Tuning a helical minibinder against a STAS/SEC14 domain protein

The target is a STAS/SEC14 domain-containing protein from Alteromonadaceae, and the sequence used here may represent a single domain of it. Its binding site combines loops and short stretches of helix, offering prolines and other nonpolar side chains alongside polar groups and exposed backbone.

Target sequence: MTDYQRVHGSVSIELQDRILILHAEGPANADLIQQYQHDVKHYRELLRGKPWGNLVVFYNEPLFPPDARELMYQSIQRSRESGMVAVAVVLSDVNSPLTVRHFWDAIYTHVDMPHDFFDSQDQACEWLKTFL

The starting binder has 93 residues: SLLEEVIKALRKEIKGLKKYIKFVKKQIRADRKEIRALRKQLRKAGKKGRKRIRKQLKKVKAKLARYKRFRKGLKRFLQANRAKLRTLEALAQ

The two are predicted to dock like this:
């Protein structure tokens, strides 16, 4: 099998207590979402059994085409099953912040994931703690 | 003013959408190139190789179709934002 399509964008993962922090740079494709699904499995197992929060910091153009959307829905559901109770989003350096906000609001709403948008990581973190 | 801030934000959105549409166009070109390469491989393949290549070709063609529809939707959204911007700019005069 040839991997004709390369991964676009990046996601870095760090864990602080019960908050999983993602730094996600777009544009993204399905390959990136698959890589993220692989990478996040370890953290889901570490966090399983108790509530945890997801803090996502977006950069550039964190959008993806339709084939990646279904993968993202599945990823969010797997995280919910491991104990994820809310997602806080920070738009750090985003080219089209209104479009990105609408895009991600629709994704999290579609899967019934509690979420909100914040101006800073500190505000996002404080909000997430109210669920823990 | 509030109107001027909305106009500034919308111009930024349009610029970002244009960049993203270019990114999606590059993906469409890459898919077309892959299809051409797979067709060349198909002509040279034996029976079992042909079956695998046909399967891959079907997957890439489906991906291309989805990306084309996605780009069309993005272009419609861009045009709607441009129309909204023209209206707001007229109000600001």
């Amino acid at each position: 099998m040839t991997d004709y399509q390369r991964v676009h964008g990046s996601v870095s993962i760090e864990l602080q207590d019960r908050i999983l922090i993602l730094h996600a740079e777009g544009p993204a494709n399905a390959d990136l979402i698959q890589q993220y699904q692989h990478d996040v499995k370890h953290y889901r197992e570490l966090l399983r059994g108790k509530p945890w929060g997801n803090l996502v910091v977006f950069y550039n153009e964190p959008l993806f085409p339709p084939d990646a959307r279904e993968l993202m829905y599945q990823s969010i559901q797997r995280s919910r099953e491991s104990g994820m109770v809310a997602v806080a989003v920070v738009l750090s350096d985003v080219n089209s912040p209104l479009t990105v906000r609408h895009f991600w609001d629709a994704i999290y709403t579609h899967v019934d994931m509690p979420h909100d948008f914040f101006d800073s990581q500190d505000q996002a973190c404080e909000w997430l703690k109210t669920f823990l | 003013s509030l109107l001027e801030e909305v106009i500034k934000a919308l111009r930024k959105e349009i610029k970002g959408l244009k960049k993203y549409i270019k990114f999606v166009k590059k993906q469409i070109r890459a898919d077309r190139k892959e299809i051409r390469a797979l067709r060349k491989q198909l002509r040279k393949a034996g029976k079992k190789g042909r079956k695998r290549i046909r399967k891959q070709l079907k997957k890439v063609k489906a991906k291309l179709a989805r990306y084309k529809r996605f780009r069309k939707g993005l272009k419609r959204f861009l045009q709607a934002n441009r129309a909204k911007l023209r209206t707001l700019e007229a109000l600001a005069q």

Two binder helices face the site. On the first, Glu13 meets the target around Leu98 and Thr99, while Tyr20 and Phe23 lie against target Pro27 and its surroundings. On the second, Arg66, Tyr67 and Phe70 cover the target segment from Phe64 to Asp67. All structures and binding outcomes here are computed predictions, not measurements. Each candidate is made from the working design, the best so far, and is compared with it.

The first candidate carries Tyr20Ala, and its predicted effect is weaker binding. The binder's tyrosine rests against target Pro27, Glu61 and Leu63 and forms a hydrogen bond to the backbone of Phe64. Alanine has neither the ring nor the hydroxyl, which may explain why no reliable bound structure emerges.

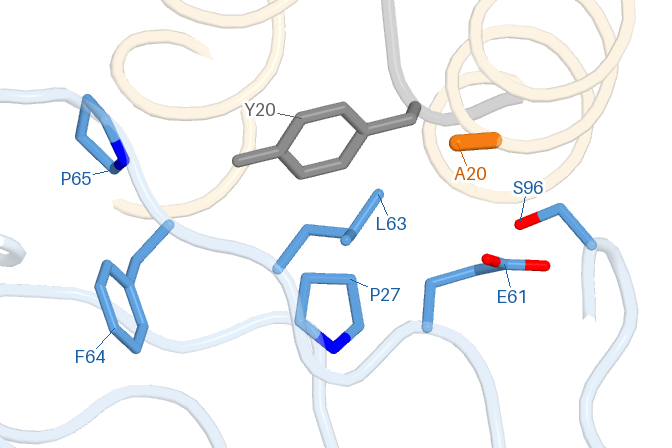
Tyr20Ala is shown near target Pro27, Glu61, Leu63 and Phe64, with the old side chain gray, the new one orange and target residues blue. Each close-up shows one of several predicted models, with close polar atoms joined by dashes; the text follows the consensus of the predictions, so the two can differ.

For Val6Ala/Phe70Met, the prediction is impaired binding. Binder Val6 has no consistent contact with the target, whereas Phe70 lies against target Phe64, Pro65 and Pro66. Exchanging that flat ring for a flexible chain is the more plausible cause, but the substitutions come together and the candidate's placement is uncertain.

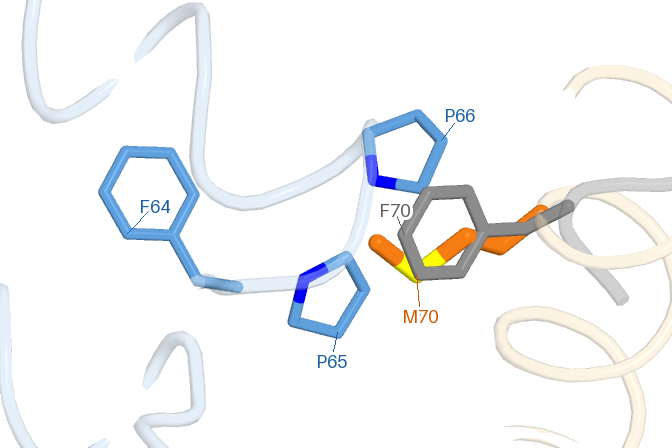
Phe70Met is shown beside target Phe64, Pro65 and Pro66.

With Tyr20Glu in place, the target is predicted to be engaged less well than by the working design. No dependable complex is obtained. Like alanine, glutamate lacks the ring that covers target Pro27 and Leu63, and it would also bring a negative charge close to target Glu61.

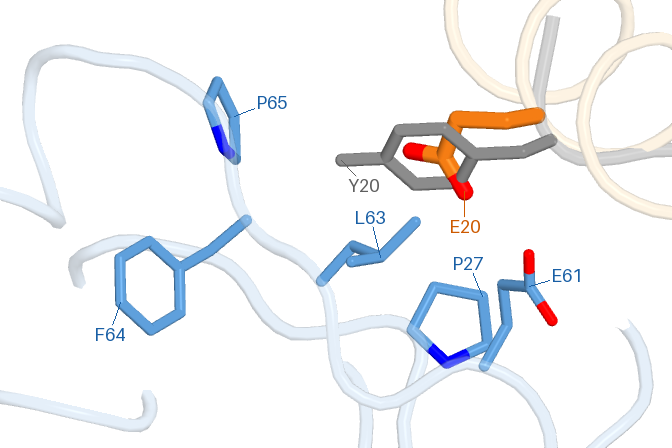
Tyr20Glu is overlaid on the earlier design's pose, near target Pro27, Glu61 and Leu63.

Introducing Arg66Ala into the binder raises its predicted affinity. The arginine, on the second helix, forms a salt bridge with target Asp67, and the alanine simply sits against the same residue. An exposed salt bridge may return too little to pay for desolvating and immobilizing a long side chain, although the contacts alone do not explain the gain. This candidate becomes the working design.

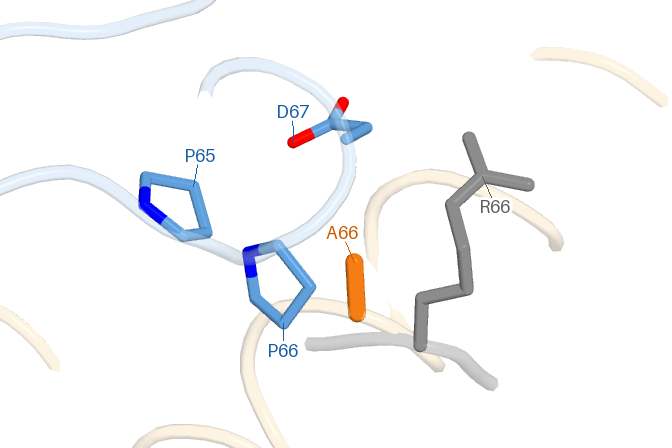
Arg66Ala is shown beside target Pro65, Pro66 and Asp67.

In the Lys63Arg candidate, modelled recognition of the target is about equal to that of the working design. The lysine grazes target Gln5, Asp31 and Asp67, while the arginine only brushes Arg6. Binder Glu34 also loses its packing against target Tyr4. Exchanging one positive side chain for another at the rim seems to matter little, and Lys63 stays.

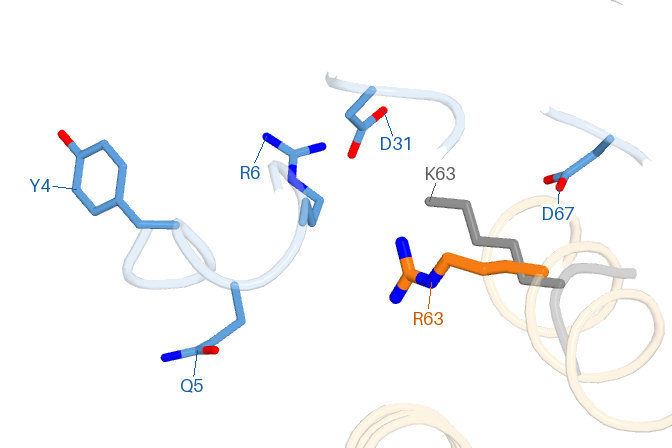
Lys63Arg is shown with target Gln5, Arg6, Asp31 and Asp67.

Judged against the working design, the Glu13Arg candidate's predicted hold on the target is much looser. Binder Glu13 fits against target Ser96, Leu98 and Thr99, hydrogen bonding to the backbone of Leu98 and Thr99 and to the threonine side chain. These residues lie at the start of a helix, where free backbone NH groups commonly welcome a carboxylate. Arginine presumably cannot fill that role, and the candidate cannot be placed with confidence.

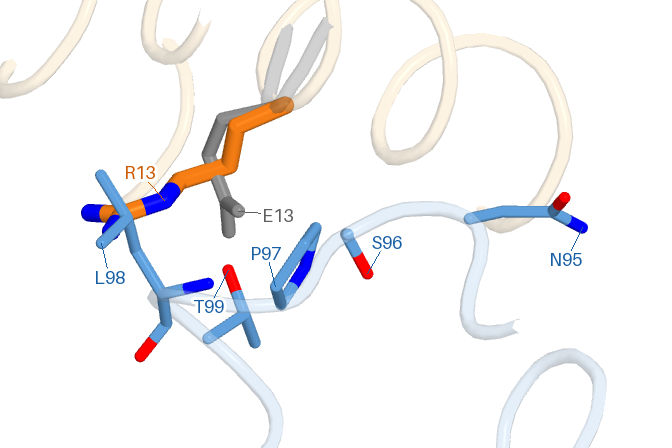
Glu13Arg is overlaid on the earlier design's pose, beside target Ser96, Leu98 and Thr99.

The predicted effect of Tyr67Gly/Phe70Ile is that binding gets much weaker. Both binder rings touch target Pro65, and in the working design Phe70 also reaches Phe64, Pro66 and Phe103. The new contacts cannot be established. Lost aromatic surface and glycine's tendency to destabilize a helix could both contribute.

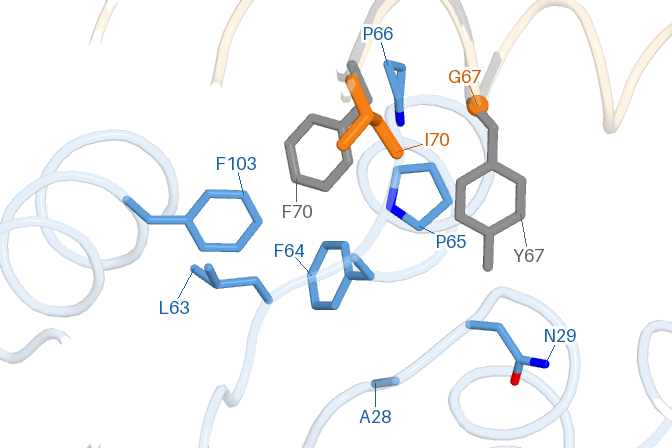
Tyr67Gly/Phe70Ile is overlaid on the earlier design's pose, near target Phe64, Pro65, Pro66 and Phe103.

For Glu13Leu/Gly16Ser, the model reports severely impaired binding, with no trustworthy bound arrangement. A leucine side chain cannot accept the hydrogen bonds that Glu13 receives from target Leu98 and Thr99. Binder Gly16 skims target Glu61, Asn95 and Ser96, so serine might also crowd the interface, but the two effects cannot be separated.

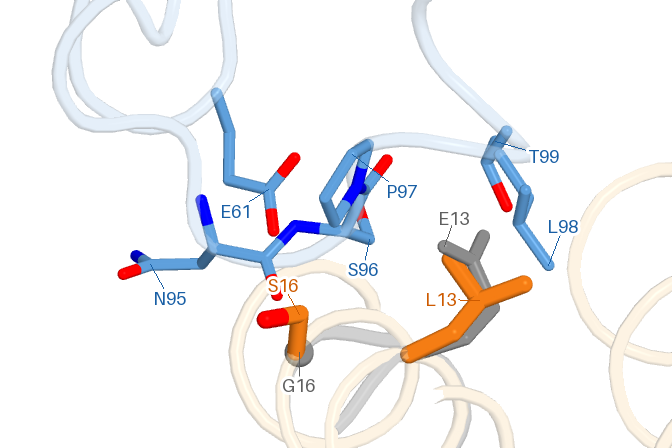
Glu13Leu/Gly16Ser is overlaid on the earlier design's pose, with target Glu61 and Asn95 through Thr99.

With Val60Tyr/Phe70Val in place, the target is expected to be engaged far less well than by the working design. Binder Val60 makes only glancing contact with target Tyr4 and Gln5, and tyrosine adds considerable bulk there. Valine at position 70 is probably too short to span the patch from target Phe64 to Phe103. The candidate's geometry is unresolved, and either change could be responsible.

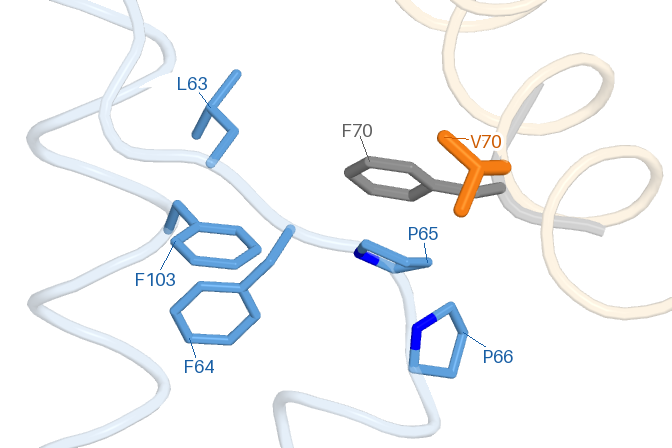
Phe70Val is overlaid on the earlier design's pose, beside target Phe64, Pro65, Pro66 and Phe103.

Introducing Tyr20Ala/Phe23Ala sharply lowers the binder's predicted affinity. These rings sit about one helical turn apart and share target Pro27, with Tyr20 extending to Glu61 and Leu63, and Phe23 to His8. Trimming both to methyl groups probably leaves that surface uncovered, and no convincing complex results.

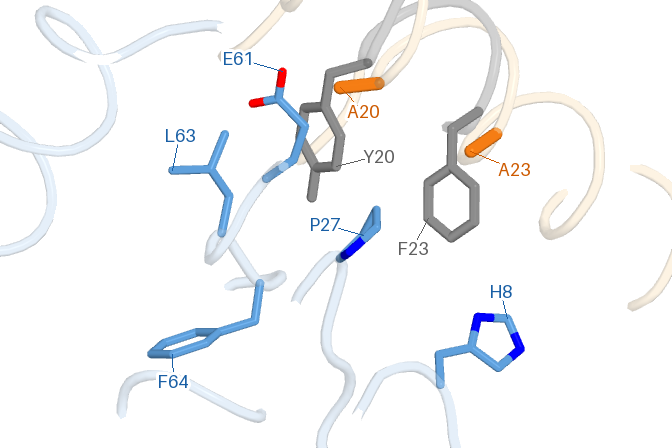
Tyr20Ala/Phe23Ala is shown with target His8, Pro27, Glu61 and Leu63.

In the Val60Ile/Tyr67Ile candidate, computed recognition is far poorer than in the working design. Binder position 60 loses its light touch on target Tyr4 and Gln5, and position 67 trades packing on Pro65 for a faint contact with Asp67. Binder Phe70 also parts from target Phe64, although Tyr20 gains a hydrogen bond to that residue's backbone. A branched side chain may be a poor replacement for a ring against proline, but position 67 is not tested alone.

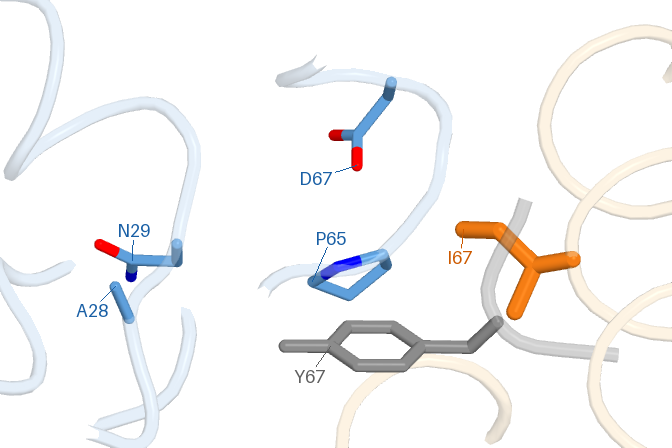
Tyr67Ile is shown near target Pro65 and Asp67.

Judged against the working design, the Phe23Lys candidate has a much looser predicted hold. Its position on the target is uncertain, but the single substitution shows that binder position 23 matters in its own right. A flexible, charged lysine presumably cannot reproduce the broad face that phenylalanine presents to target His8 and Pro27.

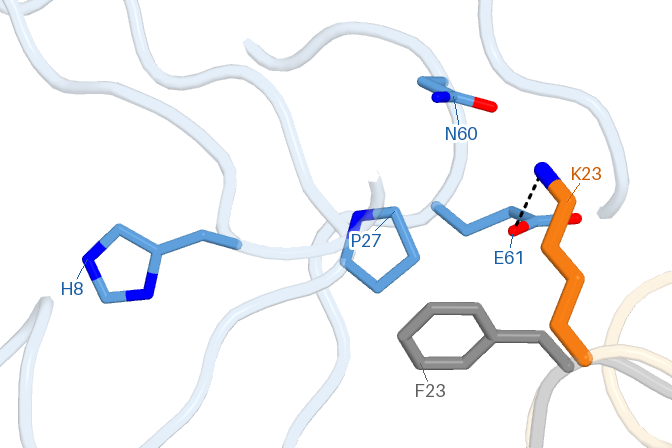
Phe23Lys is shown beside target His8 and Pro27.

The expected effect of Lys12Leu/Phe70Leu is much weaker binding. Binder Lys12 only brushes target Val94, Asn95 and Pro97, whereas Phe70 is well seated against Phe64, Pro65, Pro66 and Phe103. No reliable structure shows what the leucines do. Every replacement of Phe70 so far accompanies a loss, suggesting that ring shape matters beyond hydrophobicity, though each comes with another substitution. The working design still carries Arg66Ala alone.

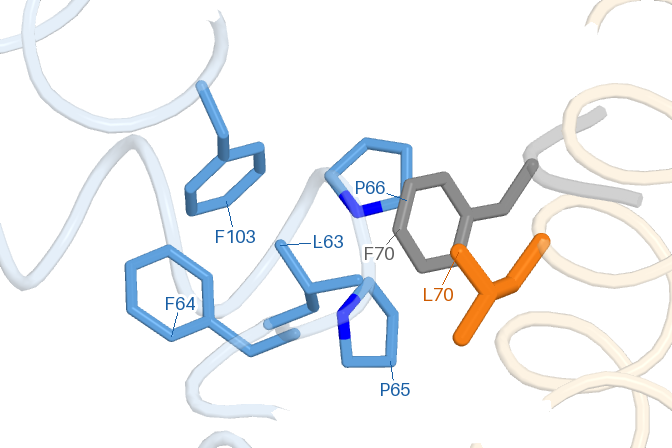
Phe70Leu is shown with target Phe64, Pro65, Pro66 and Phe103.

For Gln27Leu, the prediction is greatly improved binding. The glutamine, on the binder's first helix, lies against target His8, whereas the leucine settles against Pro65. Elsewhere, binder Tyr20 gains a hydrogen bond to the target's Phe64 backbone, and binder Tyr67 gains packing and a hydrogen bond with target Asp67. Leucine is easier to bury than a polar amide and may help seat the nearby aromatic residues. The substitution joins the working design.

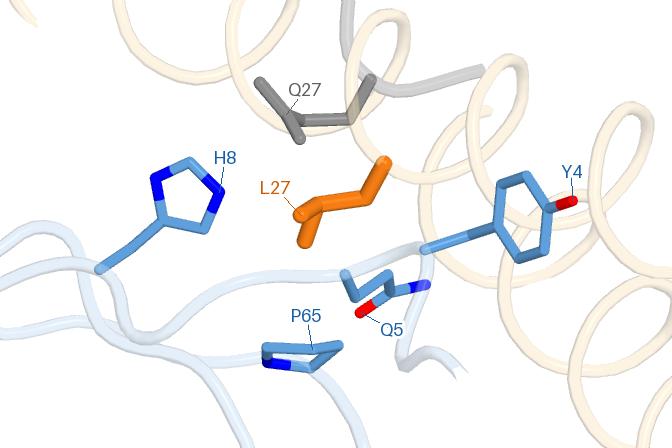
Gln27Leu is shown among target Tyr4, Gln5, His8 and Pro65.

With Leu38Ile in place, the target is predicted to be engaged about as well as by the working design. Neither side chain at this first-helix position keeps any regular contact with the target, which probably accounts for the result. Leu38 is retained.

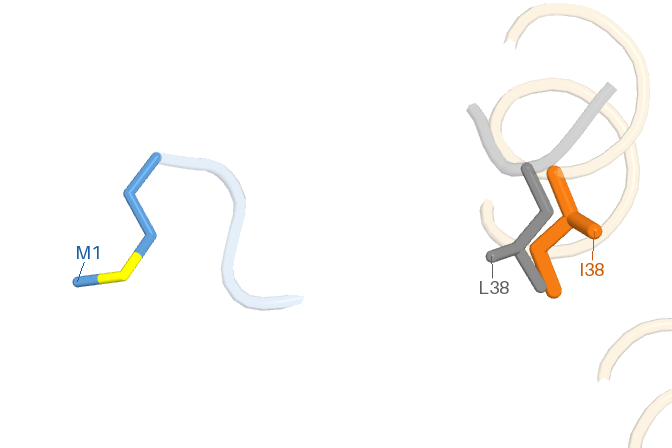
Leu38Ile is shown with target Met1.

Introducing Lys63Arg, now alongside Leu27, leaves predicted affinity about the same. The lysine skims target Gln5 and Asp67, while the arginine makes fuller contact with Asp67. Binder Lys26 and Ala30 gain packing against target His8 and Gln5, respectively, but binder Phe70 loses it against Phe64. These shifts may offset one another, and the substitution is not carried forward.

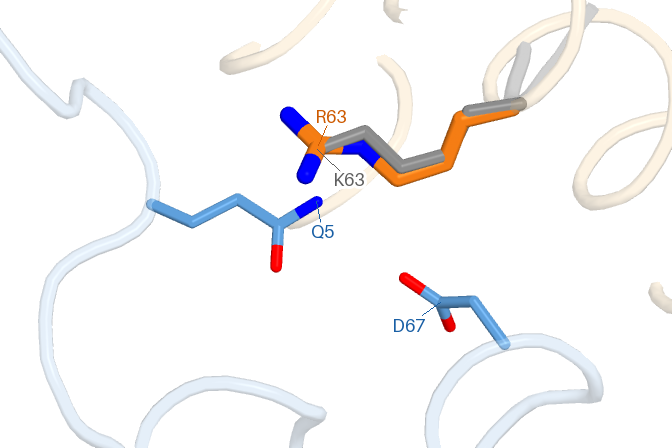
Lys63Arg is shown beside target Gln5 and Asp67.

In the Glu13Asp/Lys59Arg candidate, predicted recognition is improved over the working design. Aspartate preserves the hydrogen bonds to target Leu98 and Thr99, and its packing shifts from Pro97 to Thr99 while keeping Ser96 and Leu98. Binder position 59 has no persistent target contact before or after. Farther along the first helix, Phe23, Lys26 and Leu27 gather against target Tyr4 as binder Lys33 leaves it. Leu27 gives up target Pro65, and Tyr20 gives up target Pro27. The shorter acid may hold the same anchor with less flexibility and reseat the helix, but a contribution from Arg59 cannot be excluded. Both substitutions are kept.

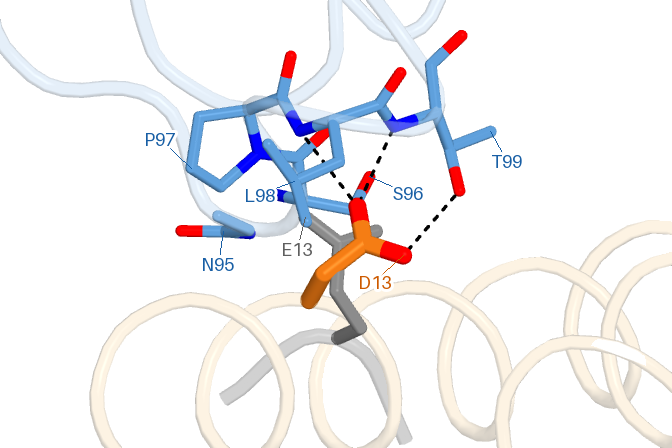
Glu13Asp is shown beside target Ser96, Pro97, Leu98 and Thr99.

The best design overall is therefore Glu13Asp/Gln27Leu/Lys59Arg/Arg66Ala. It has a confidently modelled interface and is predicted to bind far better than the starting binder.

Final sequence: SLLEEVIKALRKDIKGLKKYIKFVKKLIRADRKEIRALRKQLRKAGKKGRKRIRKQLKRVKAKLAAYKRFRKGLKRFLQANRAKLRTLEALAQ

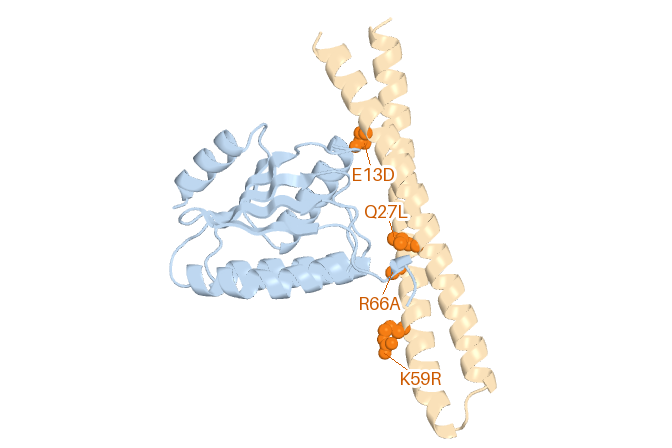
The final complex is shown with the target pale blue, the binder pale orange and the side chains that differ from the start as orange spheres.

For this target, the predictions favor an acidic anchor beside a broad aromatic surface. Binder position 13 suits a carboxylate that accepts hydrogen bonds from target Leu98 and Thr99, with aspartate present in the best design. Position 20 favors tyrosine, covering target Glu61 and Leu63 and reaching the Phe64 backbone, and position 23 favors phenylalanine against His8 and Pro27. Binder Tyr67 and Phe70 appear best kept aromatic over the target's Phe64 to Asp67 segment, though that evidence comes from paired substitutions.

Around this core, the predictions favor nonpolar leucine at binder position 27, near target Tyr4 and Pro65, and a small alanine at position 66, even at the cost of a salt bridge. Conservative exchanges at positions 38 and 63 offer little. The changes to avoid are those that remove or reverse the charge at position 13, or that replace the interface rings with small, aliphatic or charged side chains.